# Reshaping a nanobody against a heavy metal-binding domain protein

The starting design is a 113-residue nanobody that sits across the strands and a neighbouring loop of its target, a heavy metal-binding domain-containing protein from a Gemmatimonadota bacterium. All structures and binding effects here are computed, not measured.

Target sequence: MATGKTYEPWKGTIKIFREIPKGIKYEELGWVSGKMGGMVADWGAILKAMQKEAKKRGANAIILINKETSTQLFLDSSYEEKSLMAIAIRILE

Starting nanobody: QVQLQESGGGLVQPGGSLRLSCAASGTTISEHVFGWYRQAPGKERELVASILSSGSTYYAESVEGRFTISRDNVKNTLYLQMNSLKPEDTAMYYCRDYYYGSWGQGTQVTVSS

This is the structural model for those sequences.
Amino acid sequence: MATGKTYEPWKGTIKIFREIPKGIKYEELGWVSGKMGGMVADWGAILKAMQKEAKKRGANAIILINKETSTQLFLDSSYEEKSLMAIAIRILE
Amino acid sequence: QVQLQESGGGLVQPGGSLRLSCAASGTTISEHVFGWYRQAPGKERELVASILSSGSTYYAESVEGRFTISRDNVKNTLYLQMNSLKPEDTAMYYCRDYYYGSWGQGTQVTVSS
Repeated sequence: MATGKTYEPWKGTIKIFREIPKGIKYEELGWVSGKMGGMVADWGAILKAMQKEAKKRGANAIILINKETSTQLFLDSSYEEKSLMAIAIRILE
Repeated sequence: QVQLQESGGGLVQPGGSLRLSCAASGTTISEHVFGWYRQAPGKERELVASILSSGSTYYAESVEGRFTISRDNVKNTLYLQMNSLKPEDTAMYYCRDYYYGSWGQGTQVTVSS
């Protein structure tokens, strides 16, 4: 069950982790993800958009849990799609 | 002390099903993010599925629609239901508690005709 808590948008720097730091207290705020395909696809742009969305929800950190590149087919063409998945969290003091 | 014990692996034919279990002690399945990972020989460990404390789930693209992560909070056990198994699913499967960073010892799944 979700906590039901809401937070004001986070104004500070958001931390990015690949693993939750051991022993910290935090609340899960949900999934955040991003995808980009074609010639403009770029990991940094995806990550920046995800951080912005996470901040709006009140997250002060995200945990990257998946990073995928796939080949997609569209109208007899193929293109590369980059995708990131993360958990938005609020680290508590 | 956190302990995670996987079980339920085995040999199965393509198209078959298995259910993996991860019995937990020293941690509470419902309070943390948990996940299933797998590692095939010569490859890096990869995420298969995760579940948030809220119950919301995420699946890797390669298993979406075929695998289901779930939990039983009374038994403090995490599950992975694996349907429509393919040879590409052959790997050692591990459960993980993201809060403590703990791993189980793994259970082998082999899909072979």

Numbering runs sequentially along each chain, not by an antibody scheme. Residues belong to the nanobody unless marked as the target's.

In CDR2, L52 rests against target E28, G30, W31 and I87, while S50 and Y58 also lean on that tryptophan. In CDR3, Y98 meets target I20 and I65, and R96 forms a salt bridge with target E19. Each mutant is built from, and compared with, the best design so far, the incumbent.

## 1. What does Y100D do?

Y100D is predicted to boost binding and is kept. The CDR3 tyrosine only grazes target K22, whereas aspartate settles against it, plausibly helped by their opposite charges. Neighbouring Y99 also gains contact with target I20 and K22.

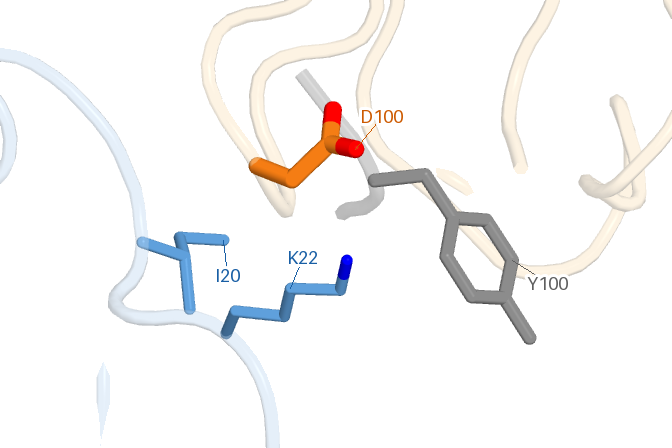
Y100D near target I20 and K22, with the old side chain gray, the new one orange and target residues blue. Dashes in these pictures mark polar contacts in a single prediction; a bond that most other predictions lack is treated as absent in the text.

## 2. How does Y58P+Y98R fare?

Y58P+Y98R is predicted to destabilize the complex severely and is dropped. In the incumbent, Y58 contacts target W31, N66 and M85, while Y98 lies against target I65. The mutant cannot be placed reliably, so lost aromatic packing is only a possible cause, and neither replacement can be singled out.

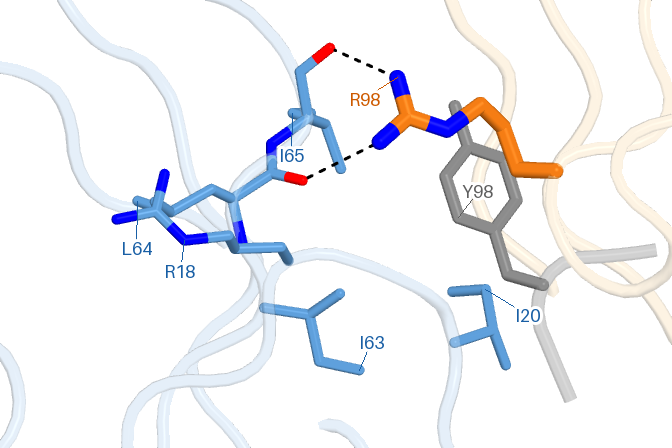
Y98R with target R18, I20, I63, L64 and I65.

## 3. What follows from S53R?

S53R is predicted to stabilize the complex and joins the incumbent. The CDR2 serine hydrogen-bonds to target E28. Arginine preserves the backbone bond, adds a salt bridge to that glutamate and lies along target Y26 and E28. Its length and positive charge probably both help.

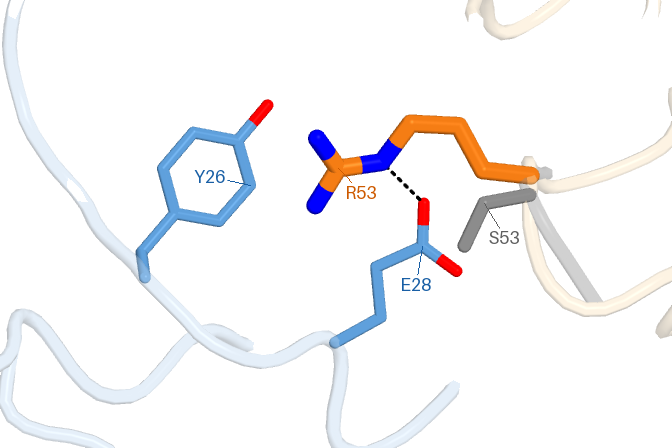
S53R beside target Y26 and E28.

## 4. What happens with L52K?

L52K is predicted to diminish binding sharply, so leucine stays. It normally nestles among target E28, G30, W31 and I87, and the mutant has no dependable binding arrangement. Despite the nearby glutamate, this largely nonpolar spot seems unsuited to a charge.

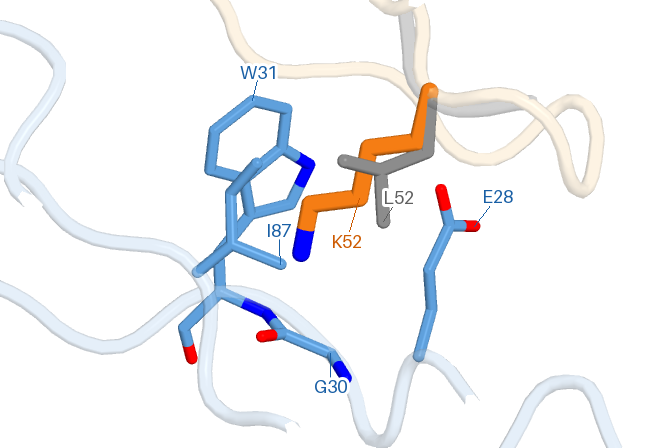
L52K, overlaid on the earlier design's pose, with target E28, G30, W31 and I87.

## 5. What is the effect of S56N?

S56N leaves predicted binding about the same and is not adopted. Serine skims target W31, and asparagine skims target G30 and W31, suggesting that neither contributes much from this edge of CDR2.

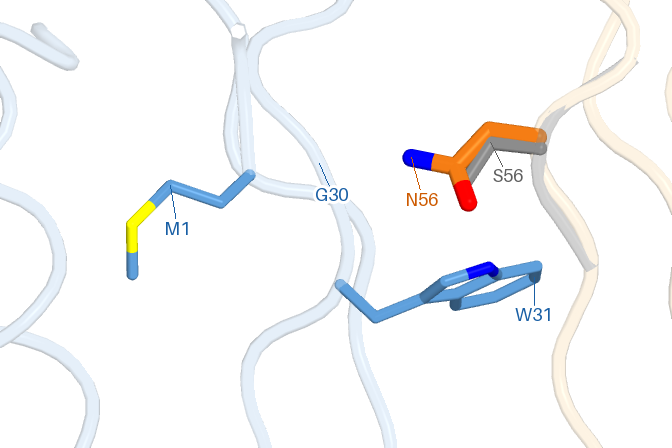
S56N near target M1, G30 and W31.

## 6. How does Y58I+Y98E+D100Y compare?

Y58I+Y98E+D100Y is predicted to diminish binding and is set aside. I58 still meets target W31 and M85, but E98 loses target I65 while keeping target I20. Position 100 now has no lasting contact as either residue. Glutamate may suit the nonpolar isoleucines poorly, though its effect is not isolated.

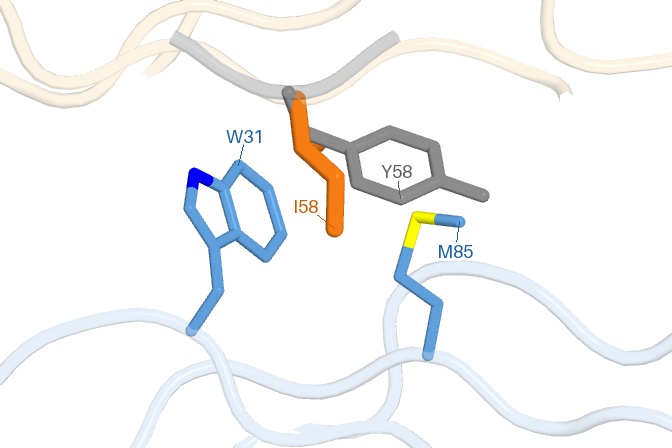
Y58I beside target W31 and M85.

## 7. What does T57L do?

T57L makes little difference to predicted binding, and the incumbent stands. Threonine and leucine both merely brush target W31, so the extra nonpolar bulk in CDR2 apparently finds nothing to cover.

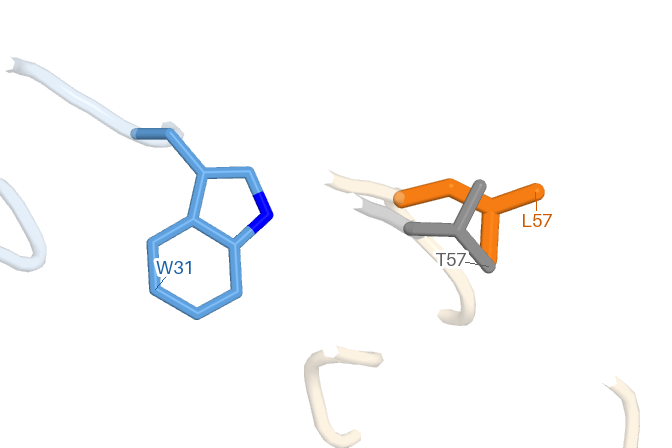
T57L near target W31.

## 8. What comes of V33S+Y58F?

V33S+Y58F is predicted to destabilize the complex and is discarded. In CDR1, position 33 trades packing against target I87 for a hydrogen bond to target E28. F58 retains target W31 and M85, but L52 and R53 lose some packing. The polar serine or the missing tyrosine hydroxyl could be responsible.

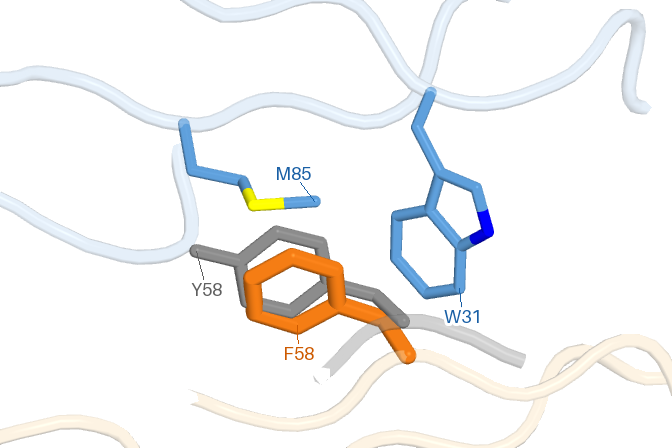
Y58F with target W31 and M85.

## 9. How does Y58Q+D100N turn out?

Y58Q+D100N is predicted to diminish binding greatly and is not kept. Q58 still reaches target W31 and M85, while N100 lightly touches target E19 and K22. Elsewhere, S54 loses its backbone hydrogen bond to target E28, and E61 approaches the like-charged target E81. These changes may contribute, but contacts at the replaced positions do not explain so large a drop.

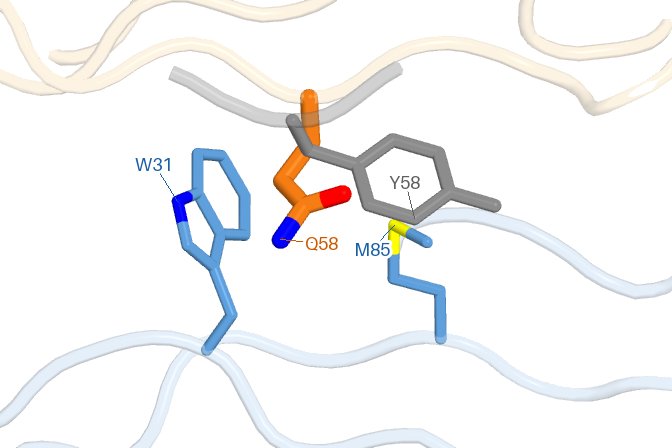
Y58Q beside target W31 and M85.

## 10. What happens with T57S+Y58S+Y98K?

T57S+Y58S+Y98K is predicted to destabilize the complex strongly and is rejected. S57 gains a backbone hydrogen bond to target W31, but S58 loses target M85 and K98 loses target I20. Removing both rings probably costs more nonpolar coverage than the bond repays.

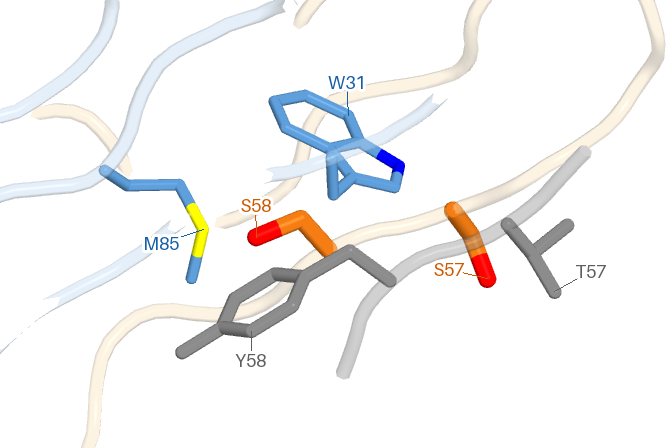
T57S+Y58S near target W31 and M85.

## 11. What is the effect of F34M+R96K?

F34M+R96K is predicted to boost binding, and the mutant becomes the incumbent. Position 34 in CDR1 has no persistent target contact before or after, and position 96 gives up a faint touch on target I65. V33 gains contact with target I20, hinting at an indirect loop adjustment, but the contacts offer no clear explanation.

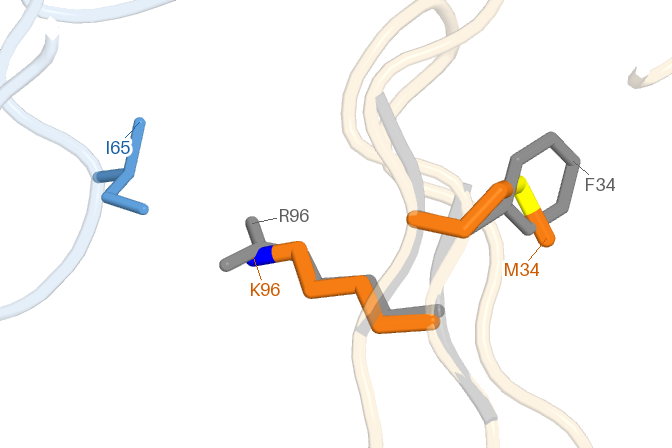
F34M+R96K with target I65.

## 12. How does V33A fare?

V33A leaves the predicted stability of the complex essentially unchanged, and the incumbent stands. Valine presses against target I20 and I87, whereas alanine only grazes target E28 and I87. The nanobody shifts: among other changes, Y37 loses target N66 and S56 gains a hydrogen bond to target W31. Gains and losses appear to cancel.

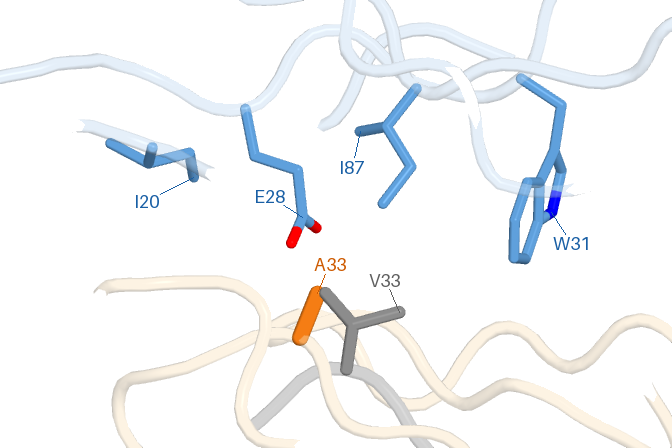
V33A among target I20, E28, W31 and I87.

## 13. What follows from V33P+S56T+Y99H?

V33P+S56T+Y99H is predicted to diminish binding and is dropped. P33 keeps valine's contacts, and T56 remains marginal. H99 holds target I20 but loses target K22, while framework contacts rearrange. The smaller ring or proline's backbone constraint might be the cause.

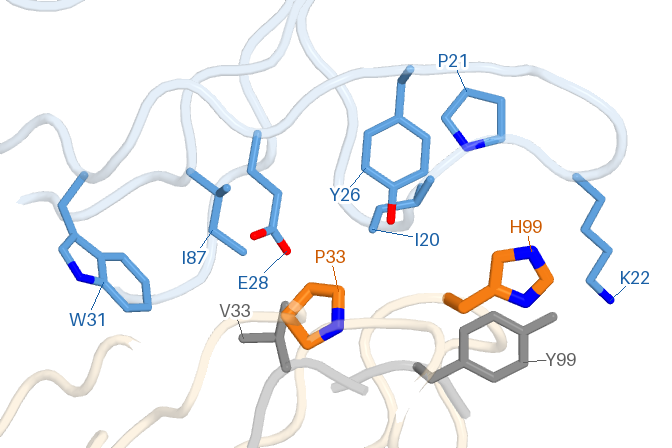
V33P+Y99H with target I20, P21, K22, Y26, E28, W31 and I87.

## 14. What does Y58K do?

Y58K has no appreciable effect on predicted binding, so the incumbent is unchanged. Like tyrosine, lysine lies against target W31 and M85. Its long hydrocarbon stem presumably stands in for the ring, and its charge may suit the tryptophan's aromatic face.

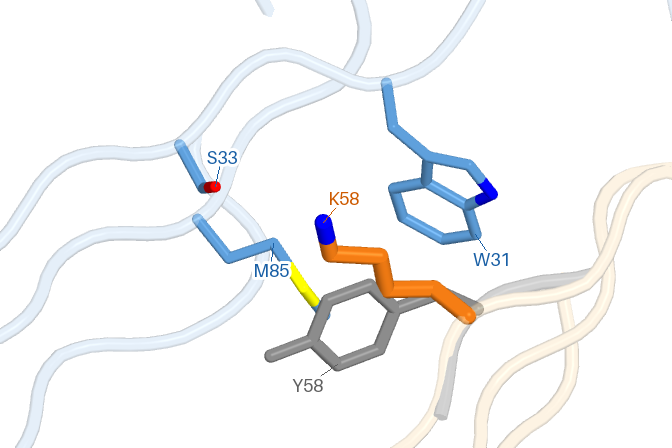
Y58K beside target W31, S33 and M85.

## 15. How does Y58G compare?

Y58G is predicted to destabilize the complex greatly and is discarded. Glycine loses target M85 and scarcely reaches target W31. This lone replacement suggests that covering the pair matters, although added backbone flexibility could also hurt.

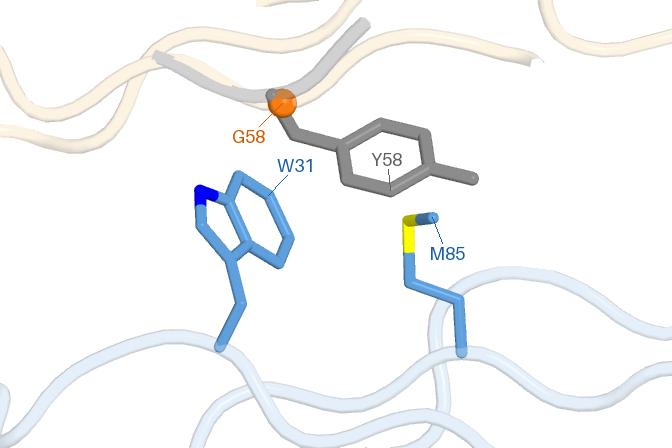
Y58G near target W31 and M85.

## 16. What comes of V33A+Y58K+K96R?

V33A+Y58K+K96R is predicted to stabilize the complex and is carried forward. A33 eases away from target I20 and I87, K58 keeps target W31 and M85, and R96 hydrogen-bonds to the backbone of target R18, where lysine had no steady partner. As the nanobody shifts, R53 bonds to target Y26, S56 bonds to target W31, and Y98 reaches target I87. V33A and Y58K are each neutral alone, so the gain may come from the restored arginine or from the combination.

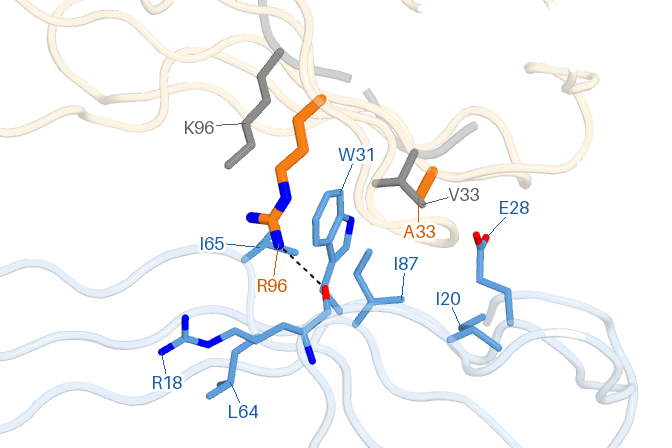
V33A+K96R with target R18, I20, E28, W31, L64, I65 and I87.

## The resulting design

Mutant 16 is the best overall and is predicted to bind far better than the start, from which it differs by V33A+F34M+S53R+Y58K+Y100D.

Final nanobody: QVQLQESGGGLVQPGGSLRLSCAASGTTISEHAMGWYRQAPGKERELVASILRSGSTKYAESVEGRFTISRDNVKNTLYLQMNSLKPEDTAMYYCRDYYDGSWGQGTQVTVSS

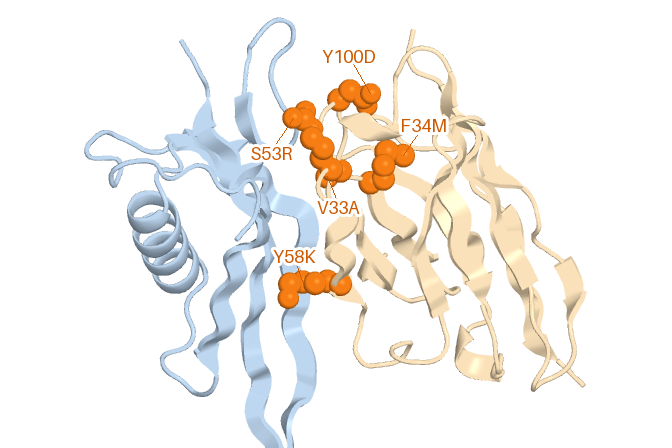
The whole final complex, with the target pale blue, the nanobody pale orange and side chains that differ from the start as orange spheres.

## What this target wants from a binder

In CDR2, the predictions favor nonpolar leucine at 52 against target W31 and I87, and long, positive arginine at 53 beside target Y26 and E28. At 58 they favor tyrosine or lysine spanning target W31 and M85. Contact alone may not suffice there, since isoleucine, phenylalanine and glutamine keep it in combinations that fare worse.

In CDR3, they favor tyrosines at 98 and 99, which together cover target I20, Y26, I63, I65 and I87. Arginine at 96 fits alongside A33 and K58. Aspartate is preferred to tyrosine at 100, though without a lasting contact.

The clearest things to avoid are lysine at 52 and glycine at 58. Charged residues at 98 also look unfavorable, although they appear only alongside other replacements. Overall, the predictions favor keeping the target's nonpolar strand surface covered and placing charges where they can reach a partner without disturbing that packing.